Interviewer: The target is a transport-associated protein from Leptolyngbya boryana, possibly a single domain of it: MTSSLLSKIPPERVGLTGEYDHSGLAKRVLQAFQAEFSSEELEGVRVTQRGKIVVLLGSVADDHMLARLVWIALRAEGAIGVETTGIRLK

The starting binder is a nanobody: QVQLQESGGGLVQAGGSLTLSCAVSGLTVSNYDMGWFRQAPGKEREFVAAIERDRGLTYYTDSVKGRFTISRDNAKNTVFLQMNSLKPEDTAVYYCAARRSEGGVFTIPEGSFQYWGQGTQVTVSS

Predicted complex (target, then binder):
Amino acid sequence: MTSSLLSKIPPERVGLTGEYDHSGLAKRVLQAFQAEFSSEELEGVRVTQRGKIVVLLGSVADDHMLARLVWIALRAEGAIGVETTGIRLK
Amino acid sequence: QVQLQESGGGLVQAGGSLTLSCAVSGLTVSNYDMGWFRQAPGKEREFVAAIERDRGLTYYTDSVKGRFTISRDNAKNTVFLQMNSLKPEDTAVYYCAARRSEGGVFTIPEGSFQYWGQGTQVTVSS
């Protein structure tokens, strides 16, 4: 787990390589999704953020997949919540 | 006046099972995110499980996955935590908590929960 105190970058703005990235949380969440799901499974899923809130948009196959995505996102460094109002089941 | 009252705690041998209940008055459980937290002696209170309002999805901390199940009975306005395969490290005071879901955002930090029960002791002996 990367320590934001050492970088002085807010945790939600830490990018994929530790650099400042305004969308760093969203990119790290997408990367974590890609580690657990195939590109076909993630088709139609988009990840954005509003500050420390991860925003999931698009479509997923079922509620089990959605719950897995939400849990992964909640564990990302700098996340305090996940919004799923923009997600539909295929 | 909102009240959350936990029950079902007690002493159990390792490998055993318990069901915790949280009887709720003053709010309707189907309109809230409901959760269970626990606090072992000398430790901070930690998230255990939650059931979210909108879709009824359930979430569990890693150490209890596959062993614990959160559920709710909307007719009885009650939330449950079924605890199987109990381990000594599950020993703690267990708290029921409720949060009004706002903006469709799900969170797990305890500071996001507004209503809390008094807790029920679970002790797992070896």

Where do they meet?

Designer: Numbering runs sequentially along each chain, without an antibody scheme. The binder's CDR2 residues R55, L57 and Y59 lie along a target helix, from D63 to W71. Framework residues F47 and D62 also meet W71, and D62 forms a salt bridge with target R75. In CDR3, V105 to I108 cover target W71, L74, I53 and the stretch from I80 to E83. All structures and binding effects here are computed, and none has been tested experimentally.

Interviewer: What does the binder substitution R55H do?

Designer: Computed binding goes down sharply. Arginine rests against target L66 and hydrogen-bonds to the I87 backbone, whereas the histidine design has no reliable placement. The shorter side chain probably cannot reach that backbone.

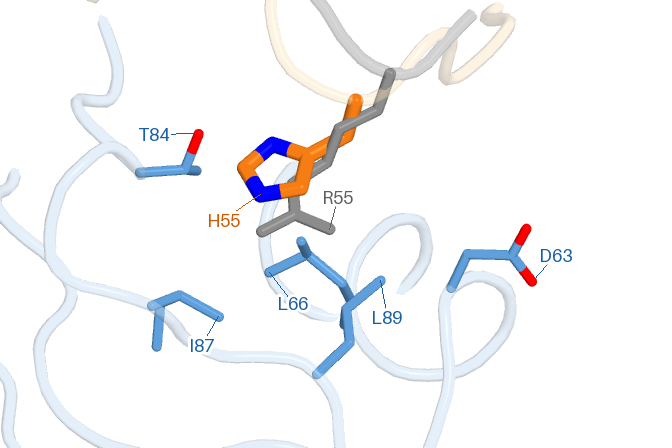
R55H near target L66 and I87, with the old side chain gray, the new one orange and target residues blue. Here and below, any dashes link polar atoms that lie close in one sampled model; the discussion ignores those that don't recur across predictions.

Interviewer: How about Y59L, G104D and F106L together?

Designer: They are predicted to impair binding. Originally, Y59 covers target A67, V70 and W71, G104 grazes V82 to T85, and F106 meets L74. The new pose is uncertain. Losing aromatic surface may matter, as may adding an acid near target E83.

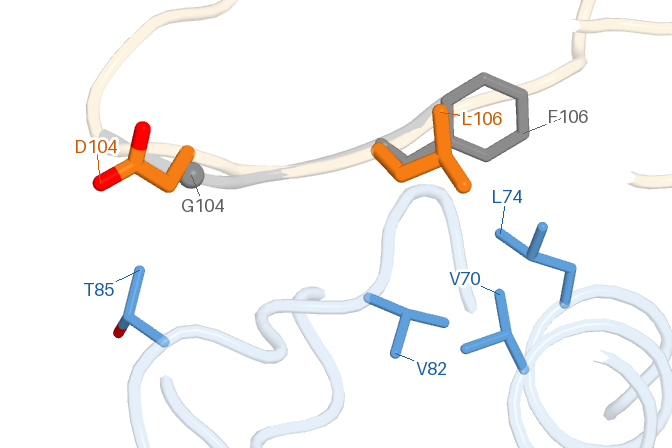
F106L and G104D with target V70, L74, V82 and T85.

Interviewer: And F106G alone?

Designer: It is predicted to be very damaging. F106 presses on target L74 while its backbone hydrogen-bonds to that of V82. Glycine could in principle keep that bond, yet no dependable pose emerges, suggesting that the ring anchors the loop.

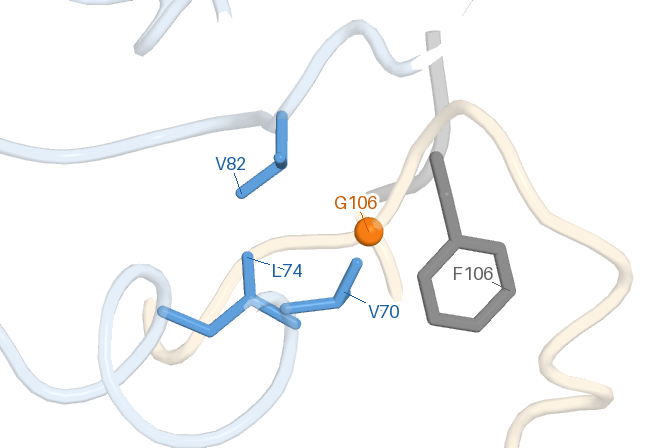
F106G with target V70, L74 and V82.

Interviewer: What happens with S112A in CDR3?

Designer: Computed binding goes up greatly, and this becomes the parent sequence for further designs. Neither residue contacts the target steadily. Binder T107 trades packing on target I80 and G81 for a hydrogen bond to the I80 backbone, and binder V105 leaves E83. The loop may settle differently, but the contacts hardly explain so large a gain.

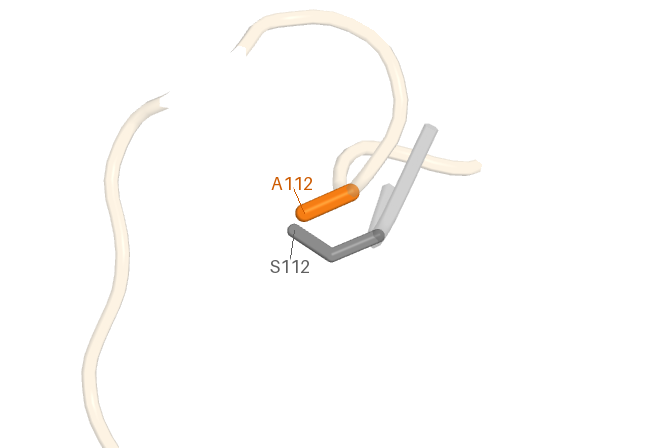
S112A, with no target residue near enough to draw.

Interviewer: What about R55H, L57Q and Y59L?

Designer: Predicted binding falls steeply. The parent's three residues cover the target helix from D63 to W71, with R55 also bonding to the T84 and I87 backbones. The variant cannot be placed confidently, and R55H, already damaging alone, may be sufficient cause.

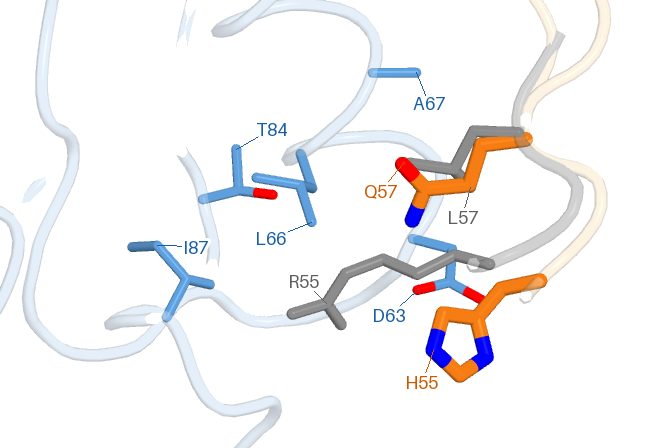
R55H and L57Q laid onto the parent's pose, with target D63, L66, A67, T84 and I87.

Interviewer: And Y59R, G103H and T107S?

Designer: This design is predicted to impair binding severely. Y59 loses its ring beside target V70 and W71, G103 gains bulk near E83, and T107, bonded to the I80 backbone, loses a methyl. A charge on that nonpolar helix face is a plausible culprit, though the pose is unresolved.

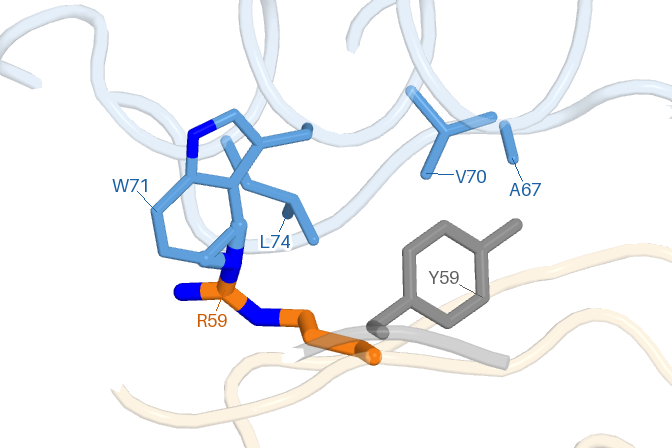
Y59R with target A67, V70, W71 and L74.

Interviewer: What do G103H, G104I and F106W do?

Designer: Computed binding drops a long way. The glycines skim the target around E83, and F106 sits on L74. Enlarging all three may crowd the interface or restrict the loop's shape, but there is no trustworthy pose to check.

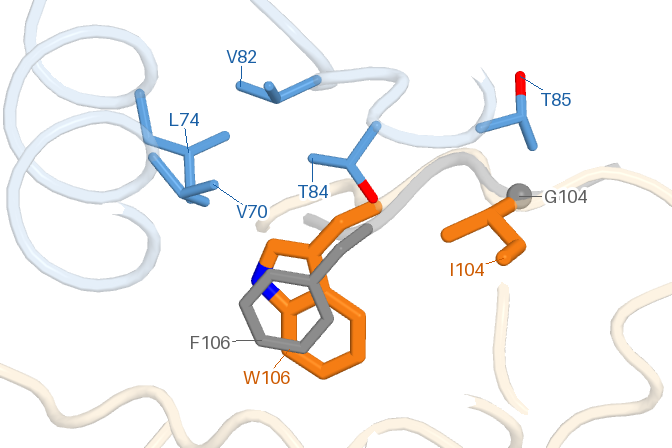
F106W and G104I with target V70, L74, V82, T84 and T85.

Interviewer: How does F113Y fare?

Designer: It is predicted to be tolerated, without a gain, so the parent sequence stays. Neither ring engages the target steadily, although binder I108 loses contact with target L74.

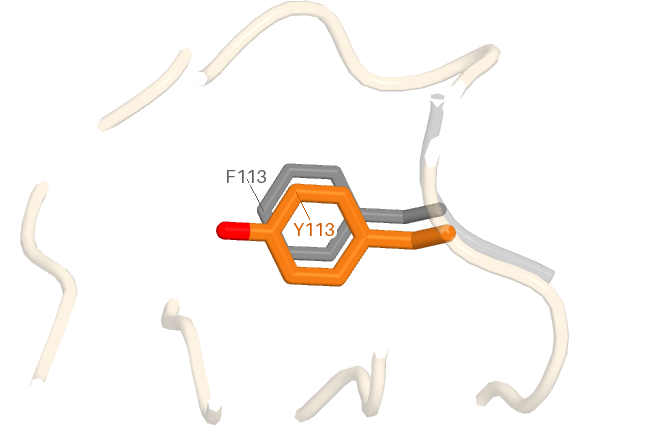
F113Y, with no target residue within drawing range.

Interviewer: Suppose F113Y comes with T107S and E110T?

Designer: That is predicted to improve binding, and all three enter the parent sequence. Serine retains the hydrogen bond to the target's I80 backbone, while positions 110 and 113 make no lasting contact. Binder G104 gains a backbone bond to target T84 as R55 loses one, and V105 regains target E83. No single substitution can take the credit.

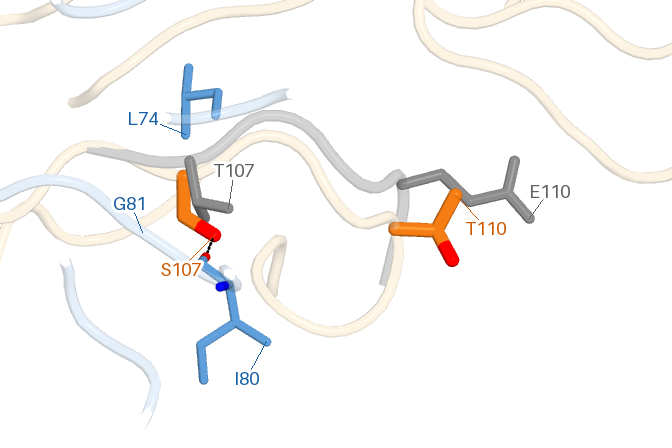
T107S and E110T with target L74, I80 and G81.

Interviewer: What about L57I, Y59N and F106H?

Designer: Computed binding goes down heavily. The parent's residues cover the target helix from D63 to L74, and the variant finds no convincing position. Asparagine and histidine are probably too polar for this largely hydrophobic surface.

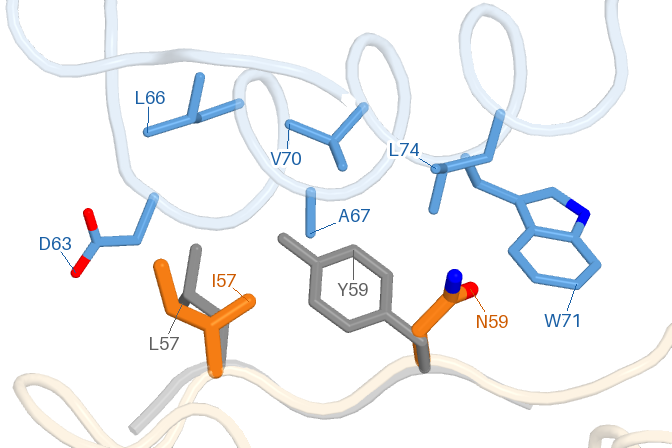
L57I and Y59N laid onto the parent's pose, with target L66, A67, V70 and W71.

Interviewer: And R53A with the reversions T110E and A112S?

Designer: The combination is predicted to be damaging. None of these positions holds a target contact before or after, so contacts offer no explanation. Undoing the favorable S112A is a reasonable suspect.

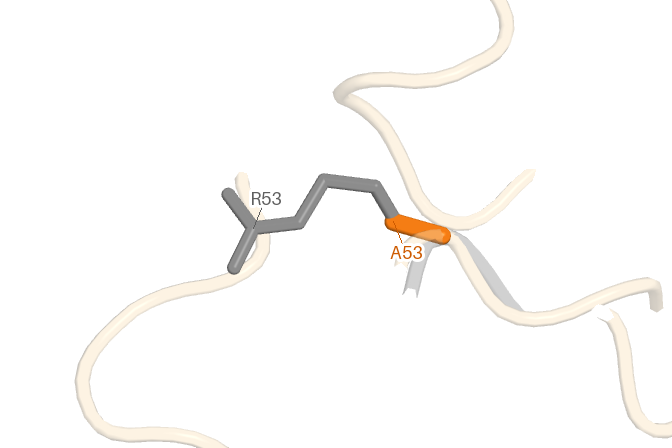
R53A, with no target residue close enough to show.

Interviewer: What if R53A comes with E102P and P109R?

Designer: Computed binding is essentially unchanged, and the parent sequence stands. R109 leans on target I80, which proline only brushes, while positions 53 and 102 stay off the interface. Binder R55 and G104 lose hydrogen bonds to target T84, perhaps offsetting the added packing.

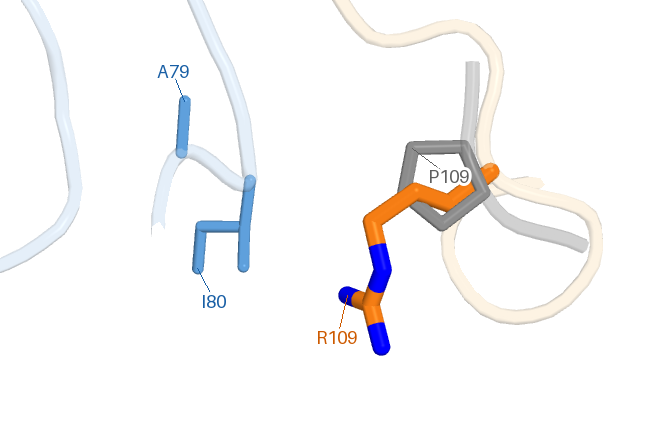
P109R with target A79 and I80.

Interviewer: How about F106Y, I108W and P109F?

Designer: They are predicted to be highly damaging. In the parent, F106 and I108 share target L74, I108 also meets W71, and P109 grazes I80. Three larger side chains may overfill this area, though their placement is uncertain.

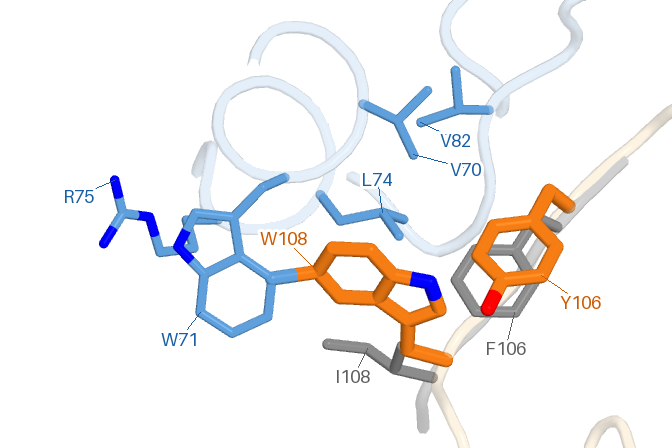
F106Y and I108W with target V70, W71, L74, R75 and V82.

Interviewer: And L57I, G104I and V105L?

Designer: Predicted binding declines sharply. Beforehand, L57 lies on the target helix, G104 bonds to the T84 backbone, and V105 fits against I53, G81 and E83. Afterward there is no reliable pose. Branched isoleucine may distort the backbone at 104, but that substitution is not isolated.

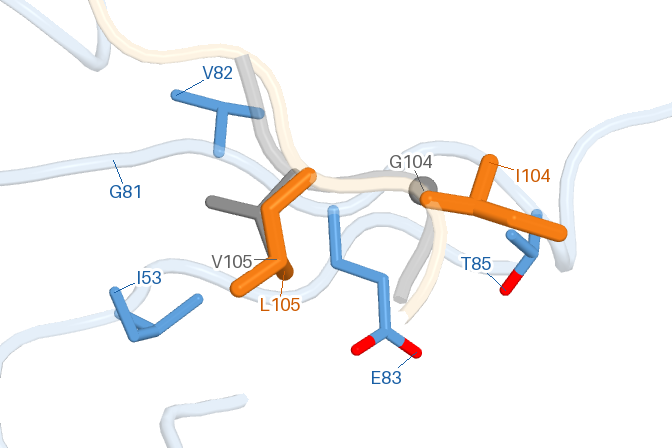
V105L and G104I with target I53, G81, V82, E83 and T85.

Interviewer: What do R53V, D54L and P109Q do?

Designer: They are predicted to be advantageous, and this design becomes the parent sequence. L54 reaches target T85, where aspartate has no steady contact. Q109 lies against target I80 and hydrogen-bonds to the A79 backbone, offering a donor that proline lacks. Position 53 remains uninvolved. The bond to target T84's backbone returns from G104 to R55, while L57 and V105 lose target A67 and E83, respectively. The additions seem to outweigh the losses.

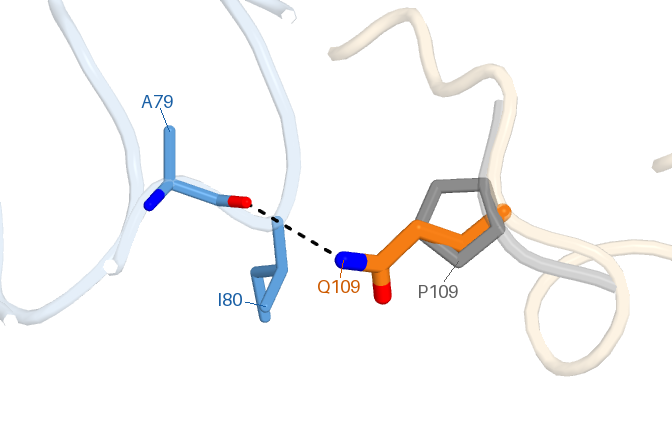
P109Q with target A79 and I80.

Interviewer: What about R55F, L57F and F106I?

Designer: Computed binding goes far down. F55 keeps target L66 but forfeits arginine's hydrogen bonds to T84 and I87. I106 keeps the V82 backbone bond but loses L74. Binder L54 also leaves target T85, and binder D62 loses its bond to W71. New contacts, including F57 on target A67, apparently cannot compensate.

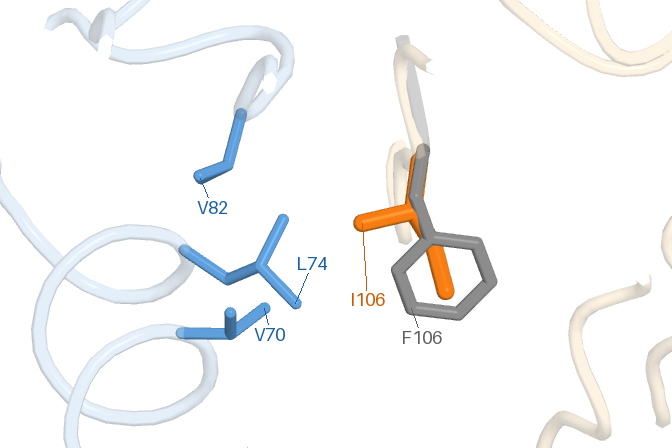
F106I with target V70, L74 and V82.

Interviewer: And F106Y by itself?

Designer: It is predicted to impair binding. Tyrosine preserves the contacts with target L74 and V82, but its hydroxyl may suit these nonpolar surroundings poorly and shift the binder. Binder L54 loses T85, R55 loses a bond to T84, and Y59 loses W71, although binder T61 and V105 pick up W71 and E83.

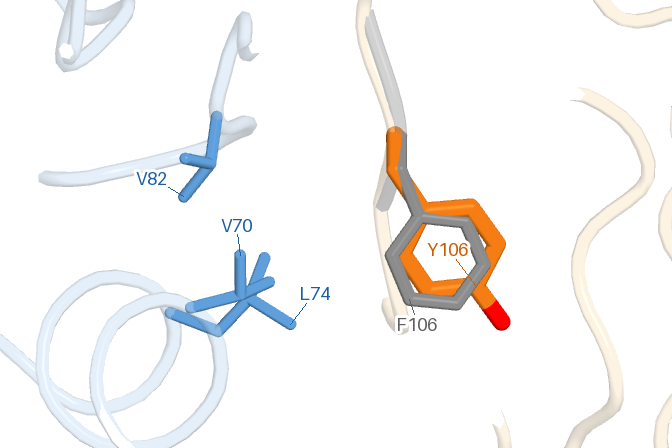
F106Y with target V70, L74 and V82.

Interviewer: How does V105N fare?

Designer: Computed binding holds about level, so the parent sequence is kept. Asparagine still touches target I53 and exchanges G81 for E83, suggesting that this spot accepts a small polar residue.

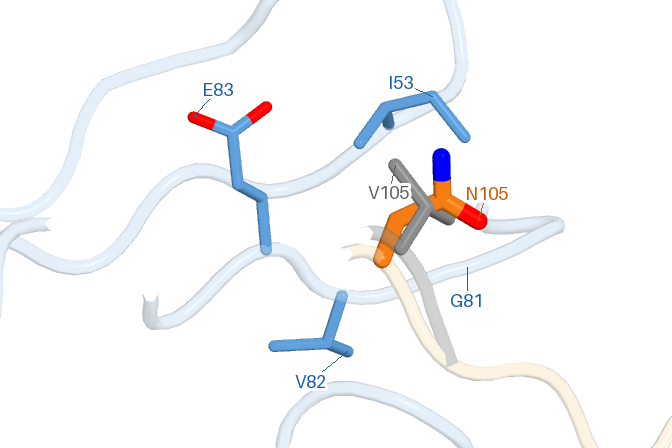
V105N with target I53, G81, V82 and E83.

Interviewer: Which design is best overall?

Designer: The one carrying R53V, D54L, T107S, P109Q, E110T, S112A and F113Y, with a confidently modeled interface and far better predicted binding than the start: QVQLQESGGGLVQAGGSLTLSCAVSGLTVSNYDMGWFRQAPGKEREFVAAIEVLRGLTYYTDSVKGRFTISRDNAKNTVFLQMNSLKPEDTAVYYCAARRSEGGVFSIQTGAYQYWGQGTQVTVSS

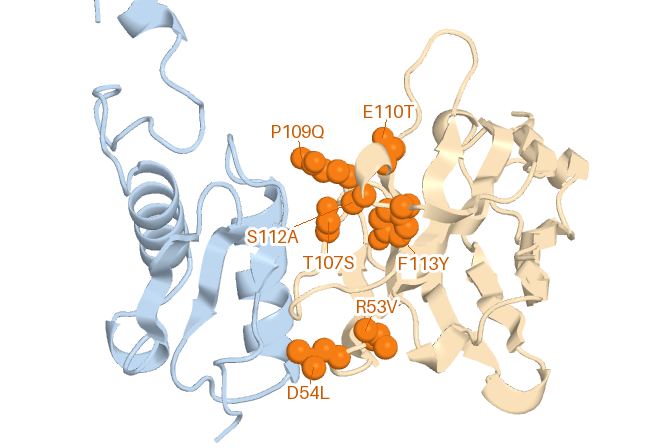
The final complex, with the target pale blue, the binder pale orange and side chains that differ from the start as orange spheres.

Interviewer: So what does this target want from a binder?

Designer: The predictions favor hydrophobic cover for the target helix, from binder F47, L57, Y59, I108 and especially phenylalanine at 106, with binder D62 pairing with target R75. They also favor hydrogen bonds to the target backbone, from arginine at 55, serine or threonine at 107, and the main chain at 106. Alanine at 112 helps, apparently indirectly, while L54 and Q109 extend the interface as part of a favorable group. Position 105 accepts valine or asparagine.

The predictions argue against replacing R55, and against removing or hydroxylating the F106 ring. Replacing Y59 or enlarging G103 and G104 also looks unfavorable, though that evidence comes only from combined substitutions.